# Tuning a two-helix minibinder against a DUF7041 protein

Let's begin with an arginine. It sits on a helix of our target, a positive charge surrounded by isoleucines and a valine, and it offers a binder both a long hydrocarbon stem to lean on and a charged tip to pair with. The target is a DUF7041 domain-containing protein from the spider group Entelegynae, and our sequence may be just one domain of it.

Here is the target: MEENSAVKMPPFNFGDPQLWFIMAEATFQLAIPKPITVSATKYNYCVAHLSPEAAAIVRDVITCPDKDDPYKQLKEELIKRCGESKSQEIRCLLAGEQLGDRKPTDLLRVMQRRAENHQISDTLLLELFLQQLPKNVQSILLAISPLNAAKVAEIADRIMLVTPPEVSKISSSNSCEKVNNKSNLSQNFWKK

And here is the starting binder: SPRVMAIRARNAILFRLLMQIHKELGFSPERRRRIAAKLRPIVHRIMMEEIRRALEEERRAAQ

Modelled complex:
Amino acid sequence: MEENSAVKMPPFNFGDPQLWFIMAEATFQLAIPKPITVSATKYNYCVAHLSPEAAAIVRDVITCPDKDDPYKQLKEELIKRCGESKSQEIRCLLAGEQLGDRKPTDLLRVMQRRAENHQISDTLLLELFLQQLPKNVQSILLAISPLNAAKVAEIADRIMLVTPPEVSKISSSNSCEKVNNKSNLSQNFWKK
Amino acid sequence: SPRVMAIRARNAILFRLLMQIHKELGFSPERRRRIAAKLRPIVHRIMMEEIRRALEEERRAAQ
Repeated sequence: MEENSAVKMPPFNFGDPQLWFIMAEATFQLAIPKPITVSATKYNYCVAHLSPEAAAIVRDVITCPDKDDPYKQLKEELIKRCGESKSQEIRCLLAGEQLGDRKPTDLLRVMQRRAENHQISDTLLLELFLQQLPKNVQSILLAISPLNAAKVAEIADRIMLVTPPEVSKISSSNSCEKVNNKSNLSQNFWKK
Repeated sequence: SPRVMAIRARNAILFRLLMQIHKELGFSPERRRRIAAKLRPIVHRIMMEEIRRALEEERRAAQ
């Protein structure tokens, strides 16, 4: 048990929890009369300063903390799950954007515009864009070496000029899902 | 069947387009041969699905 004066924790940063923990750790090191080093003490300060959103995401960690290193557990799970939650939010935001009659390059522009304020990763944007293309086009693009989304969209435009429309309708693709799973599509696309 | 022959011709055009794209991207002849080996079964599968759908449509139209 550490005896320290009250520590002024930074407000929780849901958008960048990794940065929040960096700042929290600096705060622990500057504590008076001595740095805060005990895992349970760090954990308690962090839990007390979580937003309601963040607390809900790690409710299980809060109710049943790790006996050996509760701070490490909290830090790792919160960073991981906030990232998954942001990815799901973006999946929902872009779920209504379908290819329809427009060119793949036009679809990509619309998706980029809708996501511009959400700091979407290039990998996630490409994954979501590819999912909107006909399955045959997806299969071809996955066999090509890693390219950025703009080049992928340009190639998709050219492929679709020579291929017939595919009758392949994903009837439930517009629903928002909370579970953020790594897809084989994303992982295979970046493989060399 | 003329429809099947047209499908085969279109998929040959698709394969040639894909190889031209890789040439435009600056890939070496050796690298393009490796990519051709990967793309050929994919284009073949696309073609066979297209033929299967065309034959199914002809069967239904004959009812």

Every structure and outcome here is computed rather than measured, with each mutation judged by how a predicted interface responds.

The binder has 63 residues, so any number above that belongs to the target. Our arginine is R158. On the binder's first helix, L17 and I21 lie against it and E24 pairs with its charge. Along the same helix, R10 and I13 meet V162, while L14 and L18 cover I140. A loop carrying F27 leads into the second helix, where R31, K38 and R45 make hydrogen bonds, and I42 and I46 also reach I140.

Each step mutates the current lead, the best design so far. For now, that is the starting binder.

## Step 1: K to Y at position 38

We change K to Y at position 38, on the second helix, and the modelled interface deteriorates. The lysine donates a hydrogen bond to the backbone of target A143, whereas the tyrosine simply rests against that residue. One turn along, binder I42 loses contact with S139 and I140, so the ring may be disturbing how the helix sits. We keep the lysine.

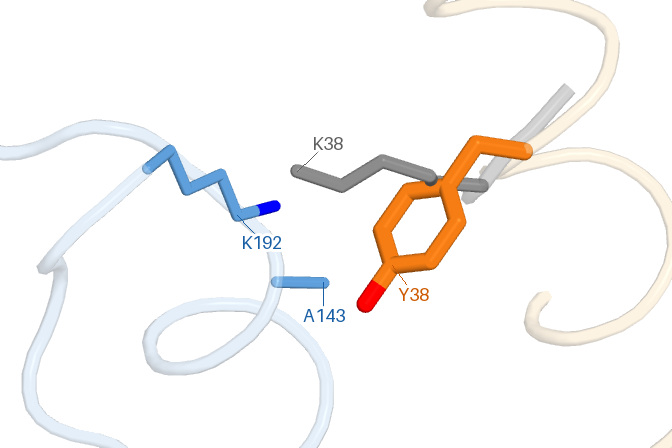
K to Y at position 38 near target A143 and K192, with the old side chain gray, the new one orange and target residues blue. Each close-up shows one of several predicted models, with close polar atoms joined by dashes; the text goes by what most predictions agree on, which may be fewer bonds.

## Step 2: R to E at position 10, L to F at 14, R to L at 53

Now we combine R to E at position 10, L to F at 14 and R to L at 53, and get a far poorer predicted binder. In the current lead, R10 lies on target V162 and P164, L14 sits against I140 and T163, and R53 only grazes E166. The variant cannot be placed reliably, so we have no new contacts to read and cannot divide the blame.

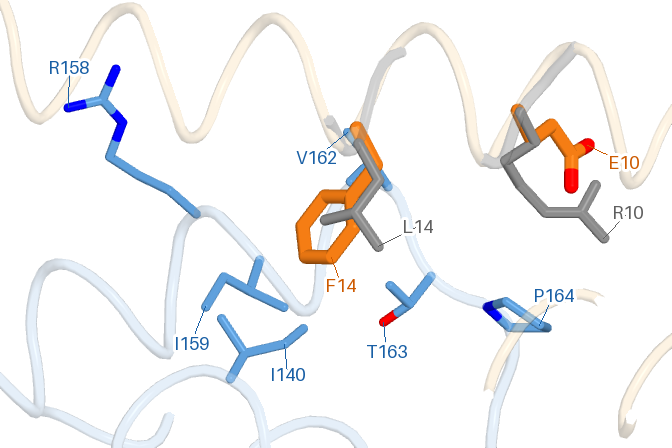
R to E at position 10 and L to F at 14, overlaid on the earlier pose near target I140, V162, T163 and P164.

## Step 3: R to E at position 10

What about R to E at position 10 alone? It comes out far behind in the prediction, with no trustworthy arrangement on the target. Arginine's long stem can cover V162 and P164, while glutamate is shorter and oppositely charged. Either difference could matter, and this one mutation is enough to produce a large loss.

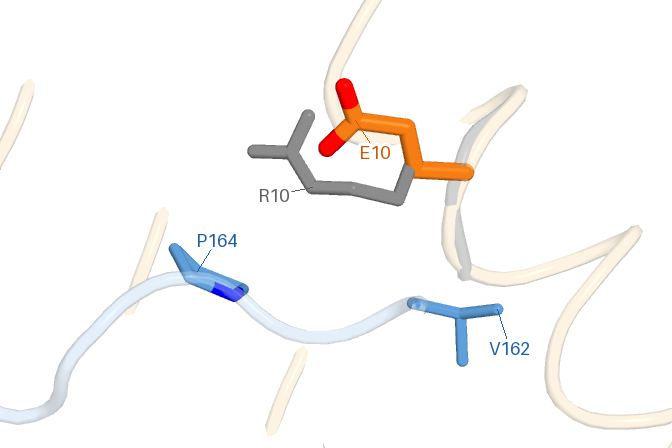
R to E at position 10, superimposed on the earlier pose beside target V162 and P164.

## Step 4: F to A at position 27, L to K at 39, I to L at 46

With F to A at position 27, L to K at 39 and I to L at 46, the modelled interaction gets much weaker. We remove the ring that meets target S145, put a charge where leucine brushes I140 and A143, and reshape the side chain on N136 and I140. Lysine beside a nonpolar surface is a plausible problem, but it is not tested alone, and the variant's placement is uncertain.

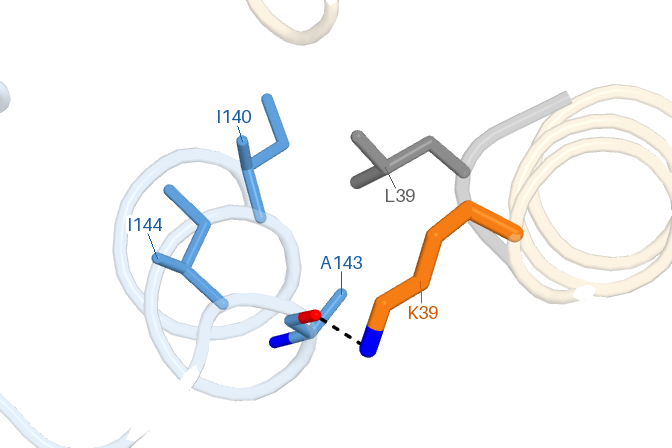
L to K at position 39, with target I140, A143 and I144.

## Step 5: R to E at position 10, R to S at 45, I to V at 46

Next come R to E at position 10, R to S at 45 and I to V at 46. The modelled interface deteriorates sharply, leaving no dependable picture of the complex. Shorter side chains might forfeit R45's hydrogen bond to target S139 and I46's contacts with N136 and I140. But E10 already does great damage alone, so we learn little about its companions.

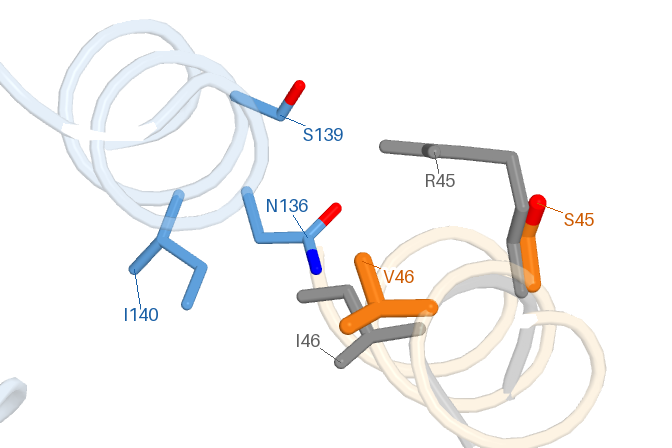
R to S at position 45 and I to V at 46, laid over the earlier pose near target N136, S139 and I140.

## Step 6: I to R at position 42

Changing I to R at position 42 gives a much poorer predicted binder. This second-helix isoleucine rests on target S139 and I140, and the arginine variant finds no convincing fit. A long, charged side chain probably suits this close contact less well than a compact hydrophobic one.

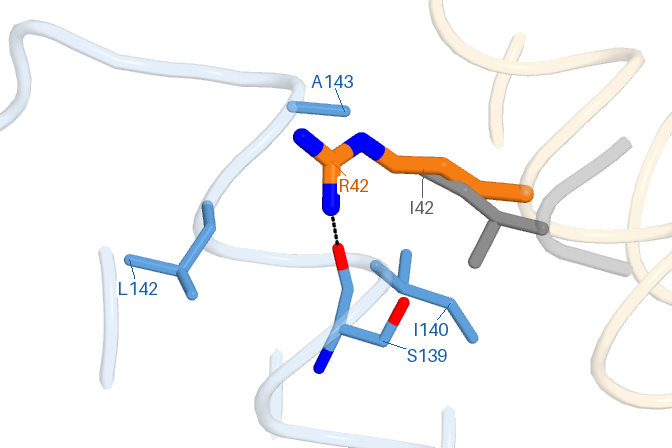
I to R at position 42, facing target S139, I140, L142 and A143.

## Step 7: L to S at position 14

Back on the first helix, we try L to S at position 14, and the design falls far behind in the prediction. Leucine covers target I140 and T163. We cannot say where the serine ends up, but so small and polar a side chain would presumably leave that surface poorly covered. The starting binder is still our current lead.

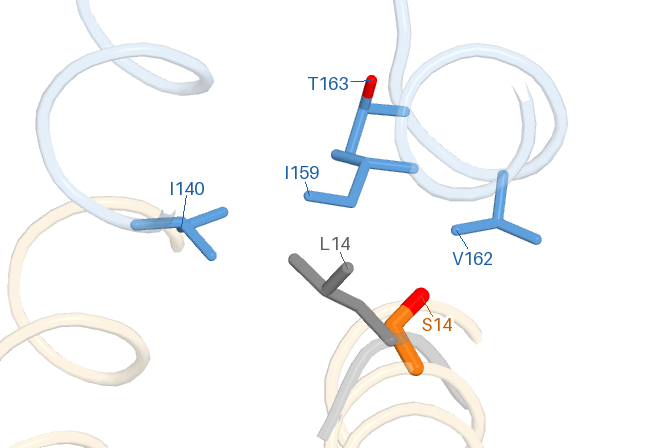
L to S at position 14, overlaid on the earlier pose among target I140, I159, V162 and T163.

## Step 8: L to I at position 25, I to Y at 42, I to M at 46

Take L to I at position 25, I to Y at 42 and I to M at 46 together, and the modelled interaction gets far weaker. Beforehand, L25 just reaches target L147, while I42 and I46 share I140. Afterwards, the binder has no well-defined position. Longer side chains on neighbouring turns may crowd each other, though no single mutation can be held responsible.

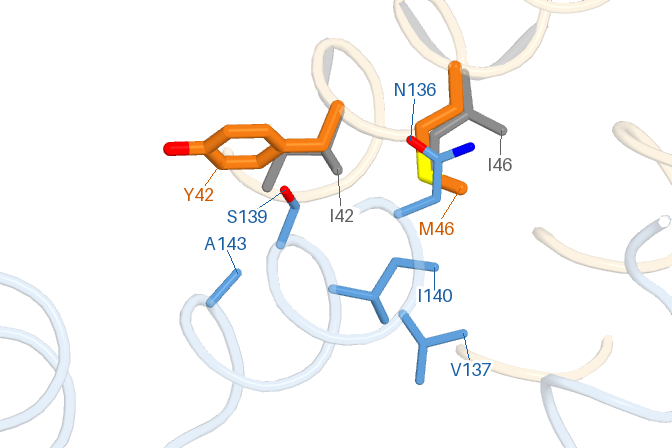
I to Y at position 42 and I to M at 46, set on the earlier pose near target N136, S139 and I140.

## Step 9: I to T at position 35

We change I to T at position 35, on the second helix, and the modelled interface improves. The isoleucine has no consistent partner, but the threonine settles against target I144. Binder F27 now reaches I144 too, L39 meets I140, and R31 hydrogen-bonds to the backbone of S145. In exchange, K38 gives up its bond to A143 and I42 leaves I140.

Notice that the threonine's new contact is packing, with no hydrogen bond to the target. Perhaps its smaller size lets this end of the binder sit closer. T35 goes forward in the current lead.

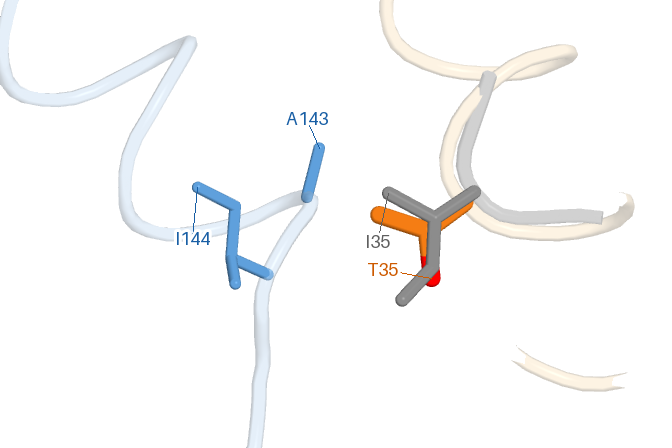
I to T at position 35 beside target A143 and I144, with the old binder laid onto the new pose.

## Step 10: R to K at position 3, F to Y at 27, R to E at 31

Combining R to K at position 3, F to Y at 27 and R to E at 31 leaves the prediction about level. Position 3 has no lasting contact either way. Y27 only skims target I144, and E31 lacks arginine's bond to the S145 backbone. The binder shifts, taking T35 off I144 and bringing L25 onto I155, which may partly compensate. We keep the current lead.

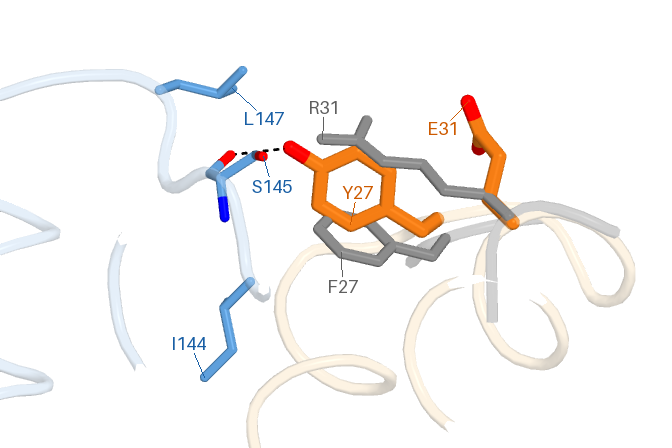
F to Y at position 27 and R to E at 31 near target I144, S145 and L147, with the old binder overlaid on the new pose.

## Step 11: I to H at position 46

With I to H at position 46, the modelled interaction is about as strong as before. Isoleucine touches both target N136 and I140, while histidine keeps only N136 as the binder shifts. A polar ring seems an acceptable neighbour for that asparagine, but the current lead stays as it is.

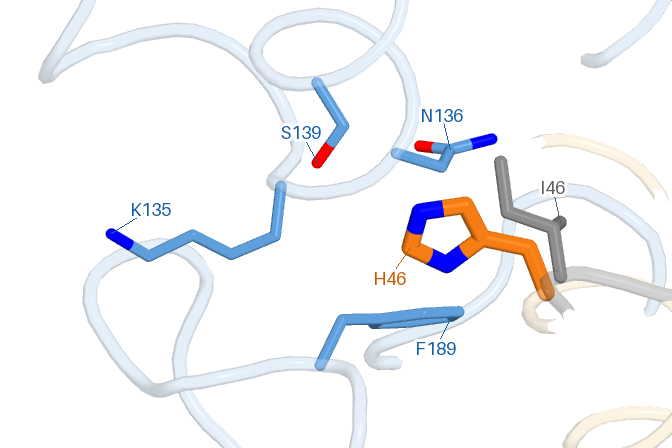
I to H at position 46 near target K135, N136 and S139, with the old binder placed on the new pose.

## Step 12: L to V at position 25

Now L to V at position 25, at the end of the first helix, yields a poorer predicted binder. In the current lead, leucine lies against target L147 and K151. Valine manages only a glancing contact with K151. Both side chains are hydrophobic, so the difference is probably reach, and we keep the leucine.

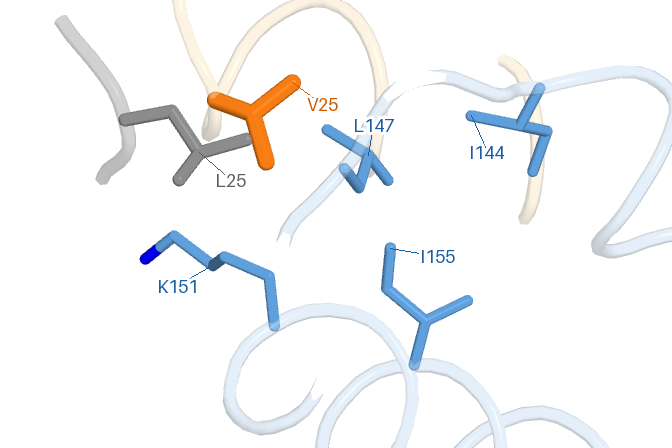
L to V at position 25, with target I144, L147, K151 and I155.

## Step 13: A to R at position 6

Switching A to R at position 6 makes little difference to the modelled interface. Neither side chain engages the target steadily from this early part of the first helix. Binder L14 loses its contact with T163, at no evident cost. We leave the alanine in place.

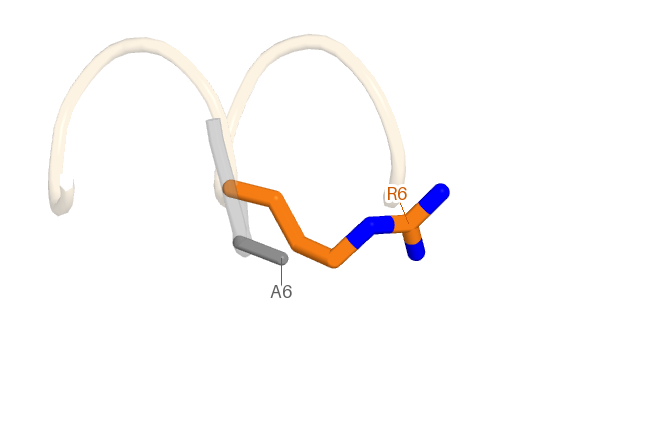
A to R at position 6, with no target residue near enough to be drawn.

## Step 14: R to F at position 10, R to W at 31, K to F at 38

Here we make R to F at position 10, R to W at 31 and K to F at 38, and the variant comes out far behind in the prediction. In the current lead, R10 lightly touches target V162 and P164, R31 bonds to the S145 backbone, and K38 grazes A143. Trading three flexible, positive side chains for bulky rings changes both shape and charge. Without a reliable complex, we cannot tell which matters.

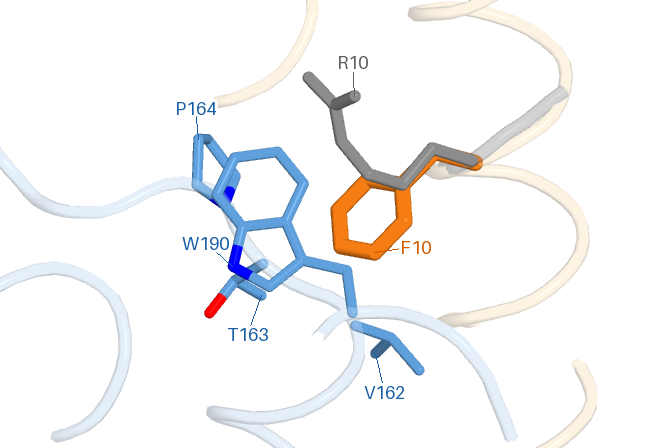
R to F at position 10, superimposed on the earlier pose near target V162, T163, P164 and W190.

## Step 15: L to I at position 17, E to D at 24, R to N at 53

We try L to I at position 17, E to D at 24 and R to N at 53, and the modelled interface deteriorates greatly. I17 keeps target V162 but loses our arginine, R158. D24 preserves the salt bridge, and position 53 has no steady partner before or after.

Farther away, binder L25 leaves L147, and both F27 and T35 leave I144. Altered branching or a shorter acid may change how the helix sits over R158, though these mutations are not separated. Even conservative swaps can be costly together, and we keep none of them.

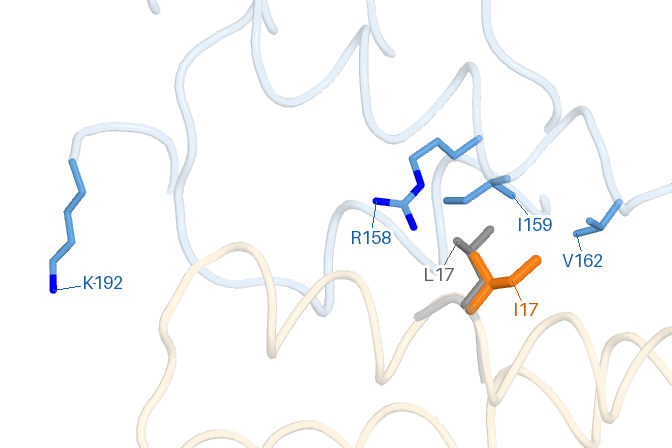
L to I at position 17, beside target R158, I159 and V162.

## Step 16: R to E at position 3, H to L at 22, I to H at 46

We try R to E at position 3, H to L at 22 and I to H at 46, and the modelled interaction gets stronger. Position 3 stays out of the interface. H22, which touches target I144 in the starting design, has no stable contact in the current lead, whereas L22 rests on I144. H46 again keeps N136 and drops I140. Elsewhere, binder L14 gains I159, and R53 forms a salt bridge with E166.

Leucine against isoleucine is a natural hydrophobic match, and H46 alone is about neutral. That makes L22 a plausible explanation, but no variant isolates it. All three mutations enter the current lead.

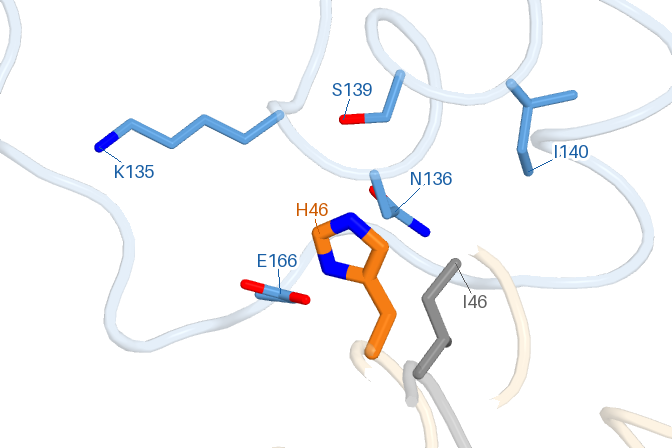
I to H at position 46, with target N136, S139, I140 and E166.

## Step 17: L to S at position 14

On this new background we repeat L to S at position 14, and get a far poorer predicted binder. Leucine contacts target I159 and T163. Serine keeps T163 and hydrogen-bonds to the V162 backbone, but loses I159. The binder slides, bringing L18 and I21 onto V162, while R10 leaves P164, L17 leaves R158 and I21 leaves I155. The new hydrogen bond apparently cannot replace the hydrophobic bulk that holds the helix in register. L14 stays.

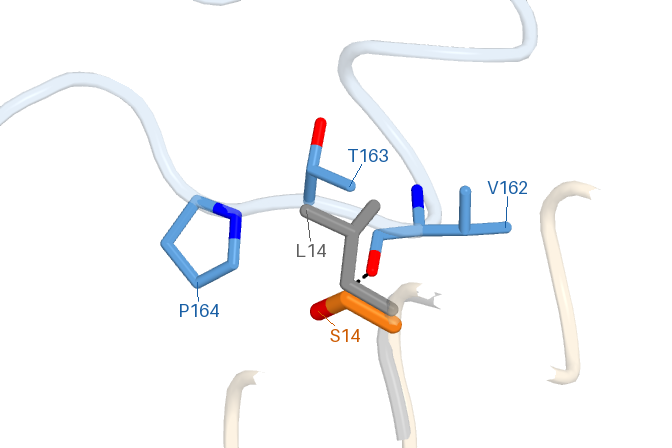
L to S at position 14 near target V162, T163 and P164, with the old binder laid over the new pose.

## Step 18: R to H at position 53

Changing R to H at position 53 comes out roughly even in the prediction. The arginine's salt bridge with target E166 disappears, and histidine finds no regular partner. That bridge may contribute little, as is common for ion pairs exposed to water. The current lead keeps R53.

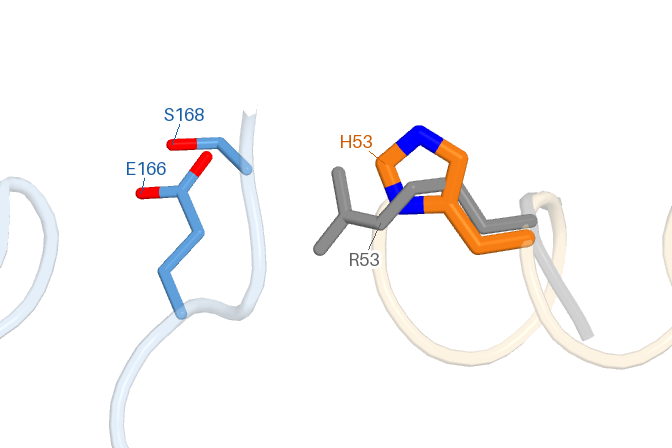
R to H at position 53, near target E166 and S168.

## The resulting design

Our best design overall is the one from step 16: SPEVMAIRARNAILFRLLMQILKELGFSPERRRRTAAKLRPIVHRHMMEEIRRALEEERRAAQ

It carries R to E at position 3, H to L at 22, I to T at 35 and I to H at 46. It is a far better predicted binder than the starting design, and its interface is modelled with confidence.

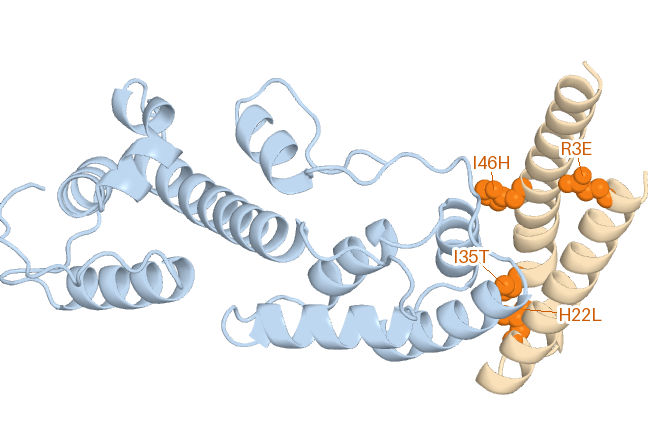
The whole final complex, with the target pale blue, the binder pale orange and side chains that differ from the start as orange spheres.

## What this target wants from a binder

So what do the predictions favor? First, a hydrophobic stripe along the binder's first helix. I13, L14, L17, L18 and I21 cover target I140, I155, I159, V162 and R158, with E24 answering the arginine's charge. Leucine is preferred to serine at 14 on both backgrounds. At the ends of the stripe, arginine does far better than glutamate at 10, and leucine does better than the shorter valine at 25.

Second, they favor close packing around target I144. Both improvements add contacts there, ending with leucine at 22, phenylalanine at 27 and a small threonine at 35. Along the second helix, L39 and I42 supply aliphatic contacts, while position 46 accepts isoleucine or histidine beside N136.

Binder positions 3, 6 and 53 look more forgiving. The predictions argue against an acid at 10, a small polar residue at 14, tyrosine at 38 and arginine at 42. On this surface, they often tolerate the loss of a hydrogen bond or an outlying salt bridge, and they favor keeping the central hydrophobic side chains snugly in place.